# Mutations in a nanobody against the helical face of a bacterial dihydroneopterin aldolase

## The covered surface and the starting design

The surface that the binder covers is built mostly from two helical stretches of the target, with an edge of strand beside them and a short loop at one end. It is mixed in character: a greasy patch lies among asparagines, acids and a few basic residues. The target is 7,8-dihydroneopterin aldolase from Bacteroidota, an enzyme of folate biosynthesis. The binder is a nanobody.

Target sequence: MKTTVSIKGAEFHSYHGYYEEERKAGNQFIIDAEVELKTFDSGDDNIHDTVNYEQIYNVCKEEMNNTQKLLETVVFNIINRFKNDLNNVSGGKVKLEKIGPQLGGKVGKAIVEMEF

Starting design: QVQLVESGGGLVQAGGSLRLSCAASGFTLSTANNAWYRQAPGKEREWVAAIYASNGYTRYADSVKGRFTISRDNAKNTVYLQMNSLKPEDTAVYYCNVLELLRGLRLKEYWGQGTQVTVSA

Structure prediction before any mutation:
């Protein structure tokens, strides 16, 4: 049995962007994040070591306040924190959506998603 | 071939200081997130400190904040952990860790062999 803990639709106004103009004005972003927990053969008495929704959200919030040029860098850092900071994590997935990206044409969203 | 070599461990009295080094070869540390972990006897390995590739942002576990400092010397391709005000509970094997984002958005993780730190009362 695989157990996951997730947040979906977390909204941020943040300043990530390749172009300087983007980093000044900011953009709307949406994060979906989930972590996979280790199997139950690790024991039920470790409930204090399990991941909760607040921890996932706080990692995302903090990284969205740490301005980067590339969205994949943001997602990479969030994944790194899930691996560093959280106990009982065996994997996960993070999706970051940037609304209205500047790509030289009309595009609704730019999306980076990584699994680990 | 990627290698991480830790050094600087040893025996120290409580209240003392040590500086750990992690020298990297086979890749450039400034392109990867670097971290220190530790594992005490009978305990799970735990994260201690991290430094980001992208902007050098640093983070610390609550148990070491204010006492430990992570830093990176890009010219020497080396990450350091300055450990001050050491306590017996800091006794552990300390491991250097590197997480790299490769082309194609693939993650690669490397570990050092570890260096023993022992803090006597």
């Amino acid at each position: 049995m695989k157990t996951t803990v997730s947040i979906k639709g977390a909204e941020f106004h943040s300043y990530h962007g390749y172009y300087e103009e983007e980093r000044k004005a900011g953009n709307q972003f949406i994060i979906d994040a989930e972590v996979e927990l280790k199997t139950f053969d690790s024991g039920d008495d470790n409930i204090h070591d399990t991941v909760n929704y607040e921890q996932i959200y706080n990692v995302c919030k903090e990284e969205m306040n740490n301005t980067q040029k590339l969205l994949e860098t943001v997602v990479f850092n969030i994944i790194n924190r899930f691996k560093n900071d959280l106990n009982n994590v065996s994997g996960g997935k993070v999706k970051l959506e940037k609304i209205g990206p500047q790509l030289g044409g009309k595009v609704g969203k730019a999306i980076v998603e990584m699994e680990f | 071939q990627v290698q991480l070599v830790e050094s600087g461990g040893g025996l120290v009295q409580a209240g003392g200081s040590l500086r750990l080094s992690c020298a990297a070869s086979g890749f450039t540390l400034s392109t990867a997130n670097n971290a220190w972990y530790r594992q005490a006897p009978g305990k799970e390995r735990e994260w201690v400190a991290a430094i980001y590739a992208s902007n050098g942002y640093t983070r610390y576990a609550d148990s070491v904040k204010g006492r430990f400092t992570i830093s990176r010397d890009n010219a020497k391709n080396t990450v350091y952990l300055q450990m001050n005000s050491l306590k017996p509970e800091d006794t552990a094997v300390y491991y250097c860790n590197v997480l790299e984002l490769l082309r194609g958005l693939r993650l690669k993780e490397y570990w050092g062999q570890g260096t023993q730190v022992t803090v006597s009362a």

Residues are numbered sequentially along each chain as shown. All structures here are modelled, and every binding label rests on computed scoring of the interface, not on experiment.

On the target, the helices contribute E62, E63, E72, F76, N77, N80, R81, K83, N84 and D85, the strand contributes M114 to F116, and the loop contributes N66 and Q68. In the starting design, binder CDR3 leucines L99, L101, L105 and L107 lie over the greasy patch around target F76 and M114. Binder N33 hydrogen-bonds to target N77 and N80, binder R59 pairs with target D85, and binder E109 pairs with target K83. Binder Y52, S54 and N55 reach target E63, Q68 and N66.

## Step 1: N55S and L105N

In CDR2, N55 hydrogen-bonds to target N66. In CDR3, L105 rests against target E72 and M114. The mutations shorten the first side chain and make the second polar.

The verdict on N55S with L105N is improved binding, as a prediction, and the pair is carried into the working design. S55 has no steady target contact, while N105 keeps only M114. Binder Y52 shifts from target E63 towards N80, R81 and N84. A polar N105 may sit more comfortably than leucine near the charged E72, but the two mutations are not separated.

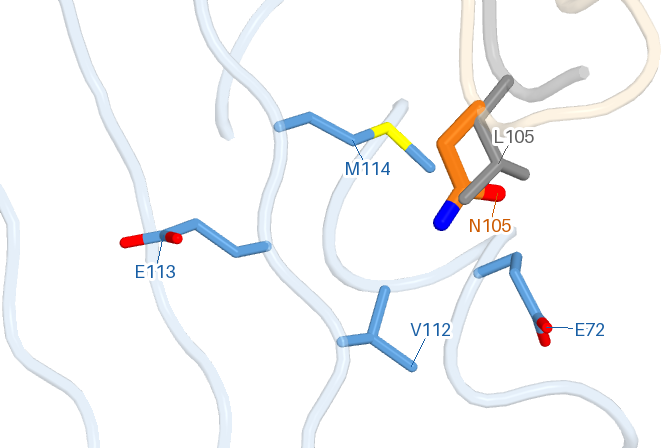
Close-up of L105N, with the old side chain in gray, the new one in orange and target residues E72, V112, E113 and M114 in blue. These views use one predicted model apiece and draw its polar contacts as dashes; the text follows the consensus of the predictions, so the two can differ.

## Step 2: Y52F, R59E and L99K

Binder Y52 now packs against target N77, N80 and R81 and hydrogen-bonds to N84. Binder R59 forms salt bridges with target E62 and D85, although it also lies near the like-charged R81. Binder L99 covers target F76, N80 and K83.

In the binder's CDR2 and CDR3, Y52F, R59E and L99K together are predicted to weaken binding to the target by a large margin. The working design is kept. The model gives no dependable placement for the new side chains, so their contacts cannot be read. R59E probably contributes, since it sets a negative charge near two target acids, but the share of each mutation is unknown.

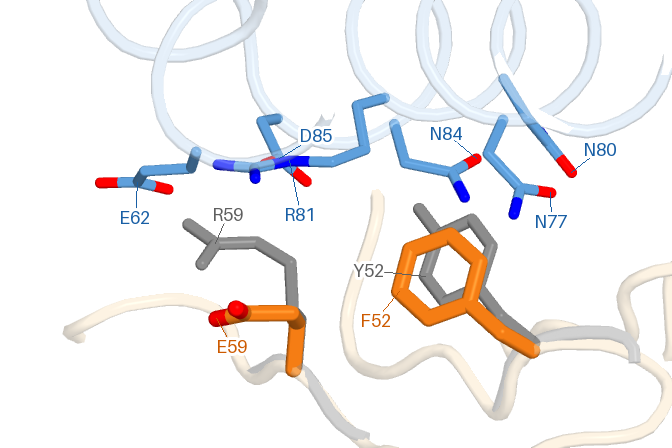
Close-up of Y52F and R59E, with the variant laid onto the earlier design's pose near target residues E62, N77, N80, R81, N84 and D85.

## Step 3: Y52R and L99A

The same tyrosine and leucine change again. Y52 lies across target N77, N80 and R81 and bonds to N84, and L99 covers target F76, N80 and K83.

Following Y52R and L99A, this binder is predicted to bind the target far less tightly than the working design, which stands. Neither new residue has a reliable modelled position. Alanine is much smaller than leucine, so it likely leaves target F76 less well covered; how much Y52R adds is not resolved.

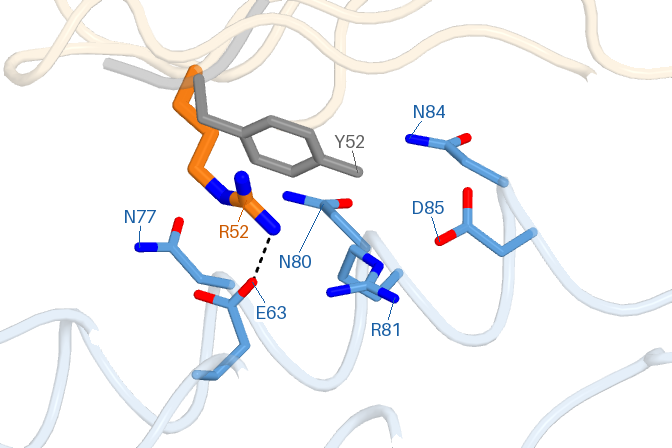
Close-up of Y52R with target residues E63, N77, N80, R81, N84 and D85.

## Step 4: N33H

Binder N33, in CDR1, packs against target F76 and N80 and hydrogen-bonds to target N77 and N80. Here it is replaced on its own.

Adding N33H to the binder should make binding much weaker, according to the prediction, and the working design does not change. H33 cannot be placed with confidence. Histidine is bulkier than asparagine and lacks its side-chain amide, so it probably cannot take over both hydrogen bonds in the same space.

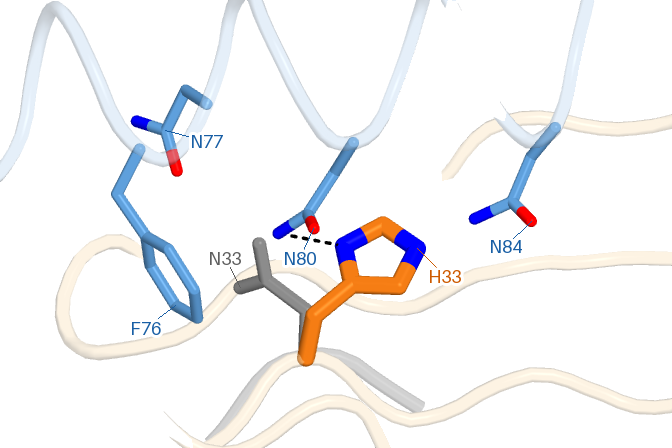
Close-up of N33H with target residues F76, N77, N80 and N84.

## Step 5: L99I, L101K and N105S

Three CDR3 positions change together. L99 covers target F76, N80 and K83, L101 packs against target F76 and M114, and N105 rests on target M114.

The verdict on L99I, L101K and N105S is strongly reduced binding in the prediction, so the working design remains. The modelled interface is too uncertain to show what the new side chains touch. L101K is a plausible contributor, because it brings a charge to a spot where leucine met the nonpolar F76 and M114. The trial does not isolate it.

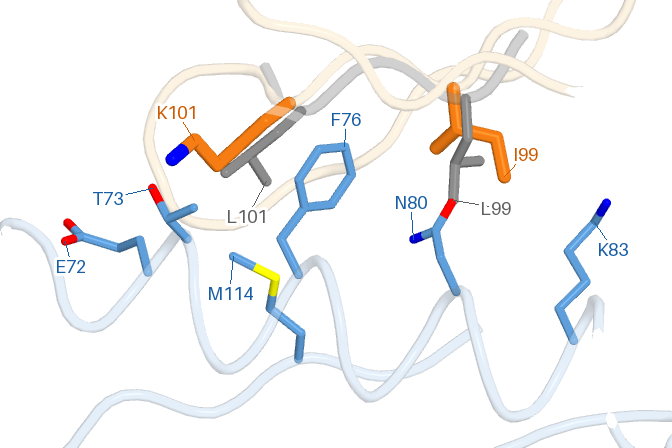
Close-up of L101K and L99I with target residues E72, T73, F76, N80, K83 and M114.

## Step 6: Y52H and L107F

Y52 again gives up its place against target N77, N80 and R81 and its bond to N84. In CDR3, L107 packs against target F76.

In CDR2 and CDR3 of the binder, Y52H with L107F is predicted to weaken binding to the target severely. Neither mutation is kept. No trustworthy contacts emerge for H52 or F107. Histidine has a smaller ring than tyrosine and no hydroxyl, so it may cover this surface less well, though L107F could be equally responsible.

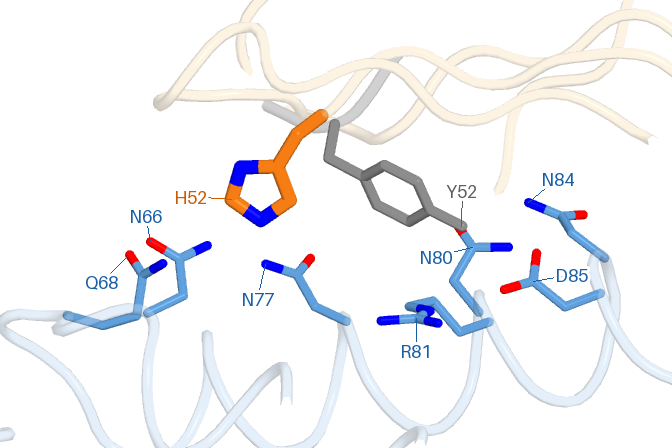
Close-up of Y52H, with the variant laid onto the earlier design's pose near target residues N66, Q68, N77, N80, R81, N84 and D85.

## Step 7: Y52G and S54G

Two CDR2 side chains are removed. Y52 packs against target N77, N80 and R81 and bonds to N84, while S54 hydrogen-bonds to target Q68.

Following Y52G and S54G, this binder is predicted to bind the target about as tightly as the working design, which is retained. G52 and G54 make only marginal contact with target N77 and Q68. In exchange, binder A53 packs against target F76 and its backbone bonds to N77, and the backbone of binder S55 bonds to N66. Binder Y57 loses its bond to target E63, and R59 its bridge to E62. The new contacts near the loop may offset the losses, which suggests that Y52 is not indispensable in every context.

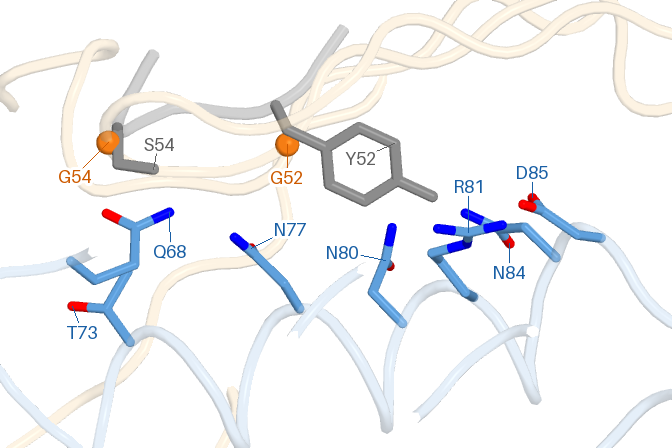
Close-up of Y52G and S54G with target residues Q68, T73, N77, N80, R81, N84 and D85.

## Step 8: L99F and N105L

L99, over target F76, N80 and K83, becomes a larger aromatic residue. N105, which packs against target M114, returns to the leucine of the starting design.

Adding L99F and N105L to the binder should make binding far weaker, by prediction, and the working design holds. The model cannot fix either new side chain in place. Restoring a greasy residue at 105 may be unfavorable, in line with step 1, but L99F changes at the same time and the cause stays open.

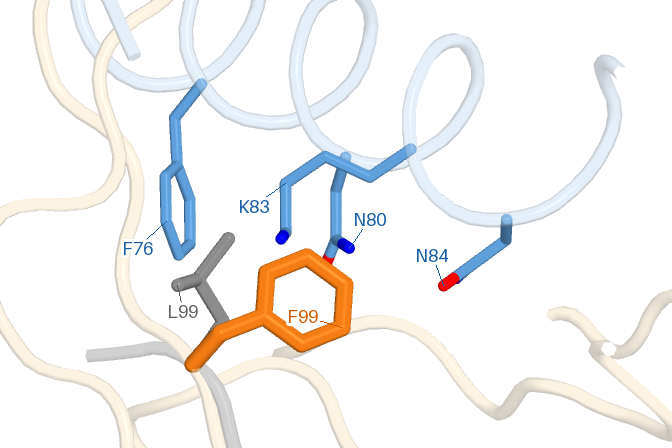
Close-up of L99F, with the variant laid onto the earlier design's pose near target residues F76, N80, K83 and N84.

## Step 9: Y57F and R59Y

Binder Y57 hydrogen-bonds to target E63. Its neighbor R59 bridges target E62 and D85 and packs against R81.

The verdict on Y57F with R59Y is greatly reduced binding in the computed ranking, and the working design is unchanged. The new contacts are not reliably modelled. Tyrosine carries no positive charge, so R59Y should forfeit the salt bridges to both acids; Y57F may add to the loss.

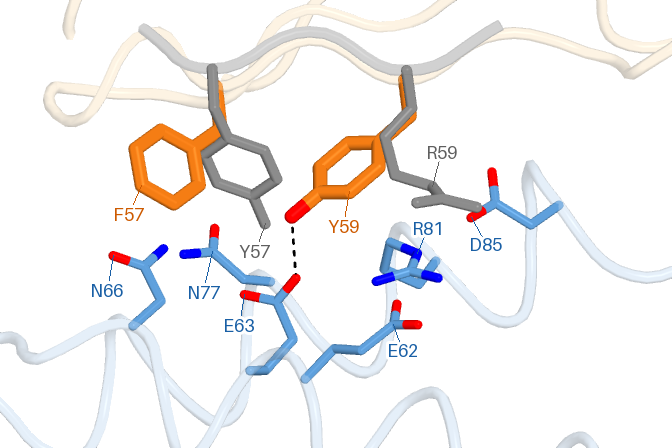
Close-up of R59Y and Y57F with target residues E62, E63, N66, N77, R81 and D85.

## Step 10: R59F and L107V

R59 is replaced again, losing its bridges to target E62 and D85. L107, against target F76, is trimmed to valine.

In the binder, R59F in CDR2 and L107V in CDR3 are jointly predicted to weaken binding to the target by a wide margin. Both are dropped. There is no confident placement to inspect. As with R59Y, an uncharged ring cannot form salt bridges with the two acids, which probably matters, but L107V is not ruled out.

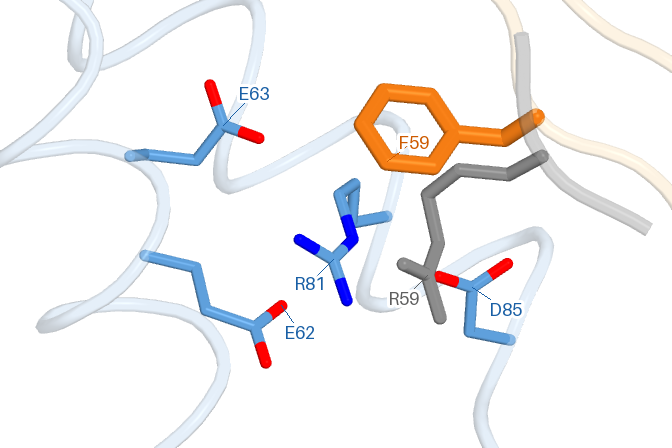
Close-up of R59F with target residues E62, E63, R81 and D85.

## Step 11: Y52H and L99F

This pair joins two mutations already seen with other partners. Y52 packs against target N77, N80 and R81 and bonds to N84, and L99 covers target F76, N80 and K83.

Following Y52H and L99F, this binder is predicted to bind the target much less tightly, and the working design stays in place. The modelled pose is too unsure to give contacts for either residue. Nothing in the contacts says which mutation does the harm.

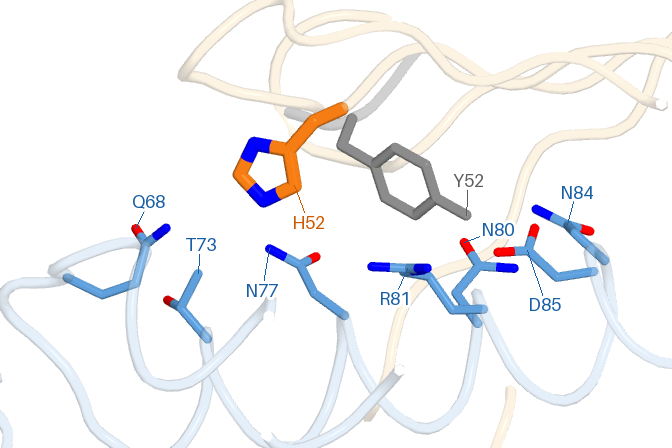
Close-up of Y52H, with the variant laid onto the earlier design's pose near target residues Q68, T73, N77, N80, R81, N84 and D85.

## Step 12: Y57F

Y57F is now tried alone. It removes only the hydroxyl from a tyrosine that hydrogen-bonds to target E63.

Adding Y57F to the binder should make binding considerably weaker, the prediction says, so Y57 is kept. F57 makes just a glancing contact with target N66, and the bond to E63 is gone. Next to an acid, a purely nonpolar ring is probably a poor substitute, although one lost hydrogen bond hardly accounts for so large a drop.

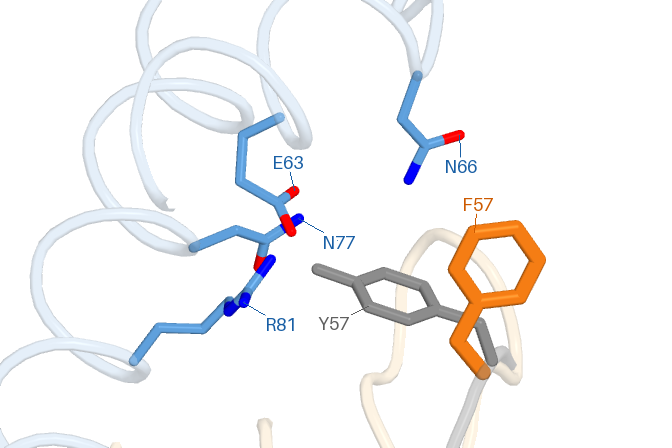
Close-up of Y57F with target residues E63, N66, N77 and R81.

## Step 13: A50S

Binder A50, at the start of CDR2, has only slight contact with target N84. The mutation adds a single hydroxyl.

The verdict on A50S is sharply reduced binding, again as a prediction, and the working design keeps its alanine. S50 has no dependable modelled contact. The interface does not explain so large an effect from so small a change.

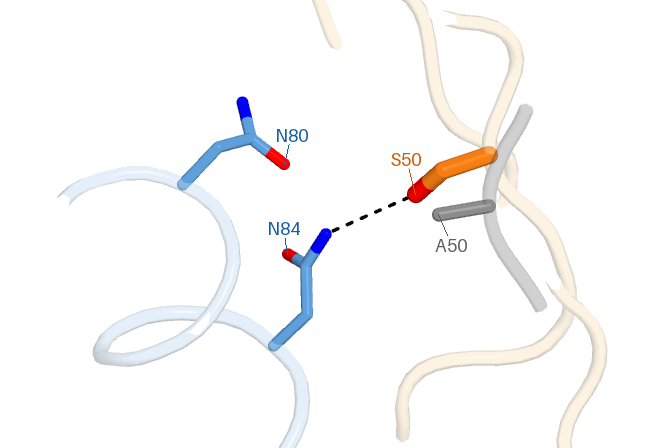
Close-up of A50S with target residues N80 and N84.

## Step 14: Y57R

Binder Y57, hydrogen-bonded to target E63, is exchanged for a long, positively charged side chain.

In CDR2 of the binder, Y57R is predicted to strengthen binding to the target, and it enters the working design. R57 forms a salt bridge with target E63 and packs against N66. It also lies near the like-charged R81, and binder Y52 loses its bond to target N84. The likely gain is opposite charge: arginine meets the acid with a full positive charge where tyrosine offered a neutral hydroxyl.

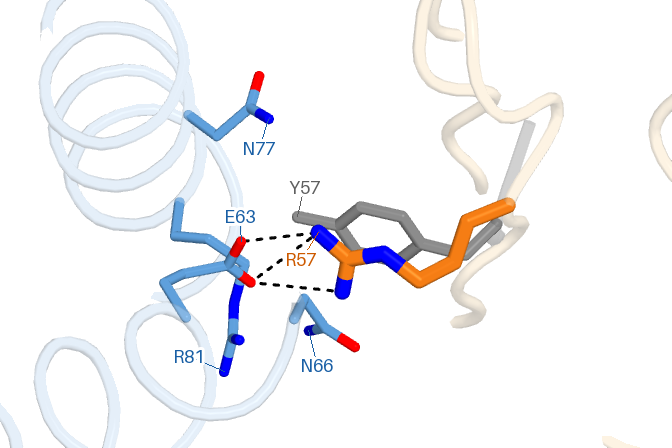
Close-up of Y57R with target residues E63, N66, N77 and R81.

## Step 15: R57P and E100K

The new R57, bridged to target E63 and packed on N66, becomes proline. In CDR3, E100, which has only marginal contact with target F76, becomes lysine.

Following R57P and E100K, this binder is predicted to bind the target far less tightly, and R57 and E100 remain. The new side chains are not placed with confidence. Proline has no charge to pair with E63, a probable part of the loss; the effect of E100K is unknown.

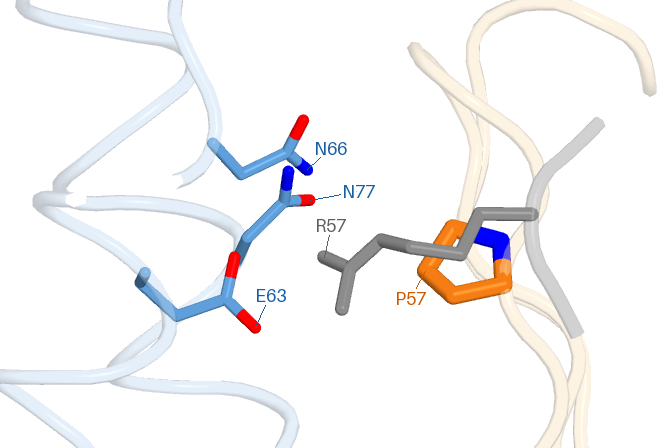
Close-up of R57P with target residues E63, N66 and N77.

## Step 16: R57K, L101F and L107M

R57 bridges target E63. L101 packs against target E72, F76 and M114, and L107 against target F76 and I79. All three change.

Adding R57K, L101F and L107M to the binder should make binding much weaker by prediction, and the working design persists. The model offers no reliable contacts. Lysine keeps the positive charge, so loss of charge at 57 is not the explanation. The larger ring of L101F may crowd its spot, but the trial cannot confirm this.

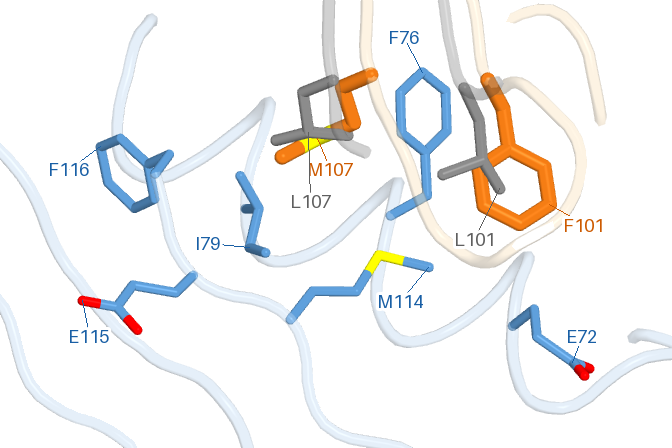
Close-up of L107M and L101F with target residues E72, F76, I79, M114, E115 and F116.

## Step 17: E109T

Binder E109, late in CDR3, forms a salt bridge with target K83. It is changed alone, to a shorter, neutral residue.

The verdict on E109T is heavily reduced binding, as predicted, and E109 stays. T109 has no trustworthy modelled position. Threonine cannot replace the negative charge that pairs with K83, which is the likeliest reason.

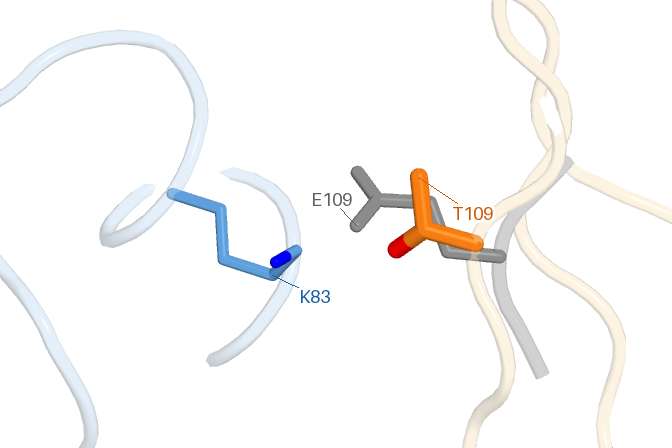
Close-up of E109T, with the variant laid onto the earlier design's pose near target residue K83.

## Step 18: N33T, L99M and E100Y

N33 bonds to target N77 and N80 and packs on F76 and N80. L99 covers target F76, N80 and K83, and E100 only grazes F76.

In the binder, N33T, L99M and E100Y together are predicted to weaken binding to the target by a large margin, and none is adopted. T33 keeps its bond and packing to target N80 but loses N77 and F76. M99 touches the same residues as L99, Y100 still only grazes F76, and Y52 regains its bond to N84. The losses at 33 may contribute, yet the surviving contacts do not account for the size of the drop.

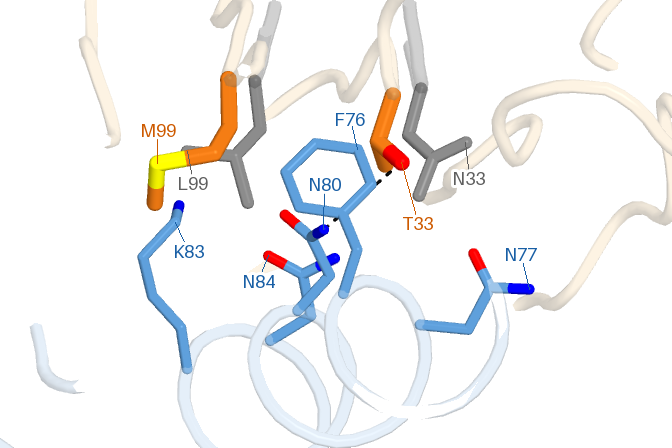
Close-up of N33T and L99M with target residues F76, N77, N80, K83 and N84.

## Step 19: L29I, S55D and L99F

Binder L29 in CDR1 and S55 in CDR2 have no steady target contact. L99 covers target F76, N80 and K83.

Following L29I, S55D and L99F, this binder is predicted to bind the target more tightly, and all three mutations join the working design. I29 still touches nothing steadily. D55 hydrogen-bonds to target N66, F99 extends its packing to I79, and binder S54 now bonds to N77. Binder R57 no longer packs on N66 or lies close to R81. The larger F99 probably covers more of the greasy patch, but the gain belongs to the set as a whole.

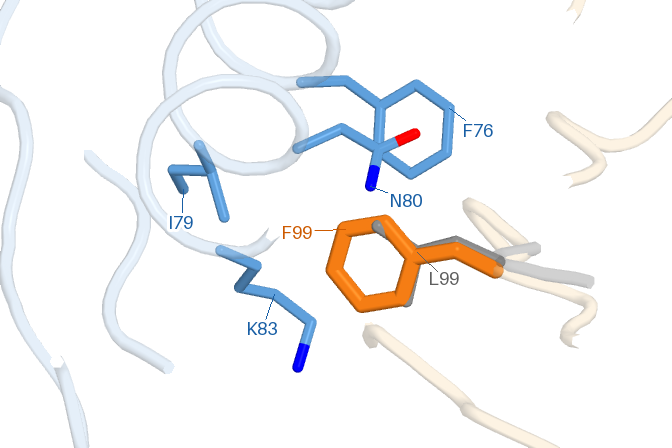
Close-up of L99F with target residues F76, I79, N80 and K83.

## The final design

The last working design is the best overall, predicted to bind far better than the starting design. It differs by L29I, N55D, Y57R, L99F and L105N.

Final design: QVQLVESGGGLVQAGGSLRLSCAASGFTISTANNAWYRQAPGKEREWVAAIYASDGRTRYADSVKGRFTISRDNAKNTVYLQMNSLKPEDTAVYYCNVFELLRGNRLKEYWGQGTQVTVSA

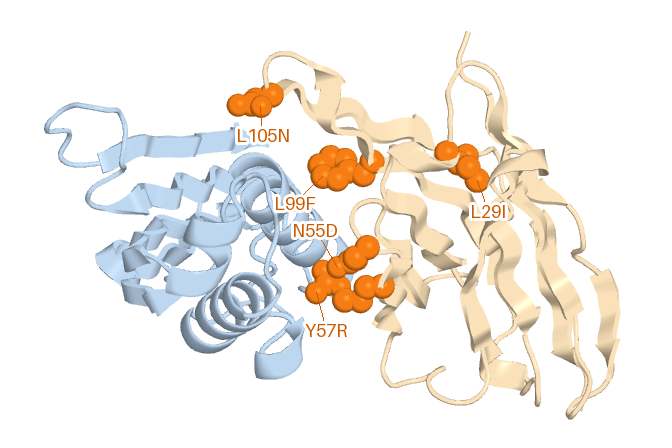
The whole final complex, with the target in pale blue, the binder in pale orange and the side chains that differ from the starting design as orange spheres.

## What this target wants from a binder

The predictions favor a greasy CDR3 center ringed by well-placed charges. Around target F76, I79 and M114, they favor phenylalanine at binder position 99 and leucine at 101 and 107. Every replacement tried at 101 and 107 ranks far worse, though always in company. L99F itself fails beside N105L or Y52H, so its benefit depends on context. Asparagine is the favored residue at 105, on similarly combined evidence.

The charges are matched to the target. Arginine at 57 suits target E63, and its gain over tyrosine is isolated. Arginine at 59 faces E62 and D85, and its glutamate, tyrosine and phenylalanine replacements all appear in much weaker sets. Glutamate at 109 answers K83, and losing it alone is costly in the prediction.

Asparagine at 33 serves target N77 and N80, and histidine there is clearly disfavored. Alanine at 50 is best left alone, for reasons the contacts do not show. Position 55 can reach N66 through aspartate, while position 52 is less certain: tyrosine is retained, yet glycine, paired with S54G, ranks about level.

The changes to avoid are a charge in the greasy center, a neutral residue opposite the target's acids or K83, and added bulk at position 33.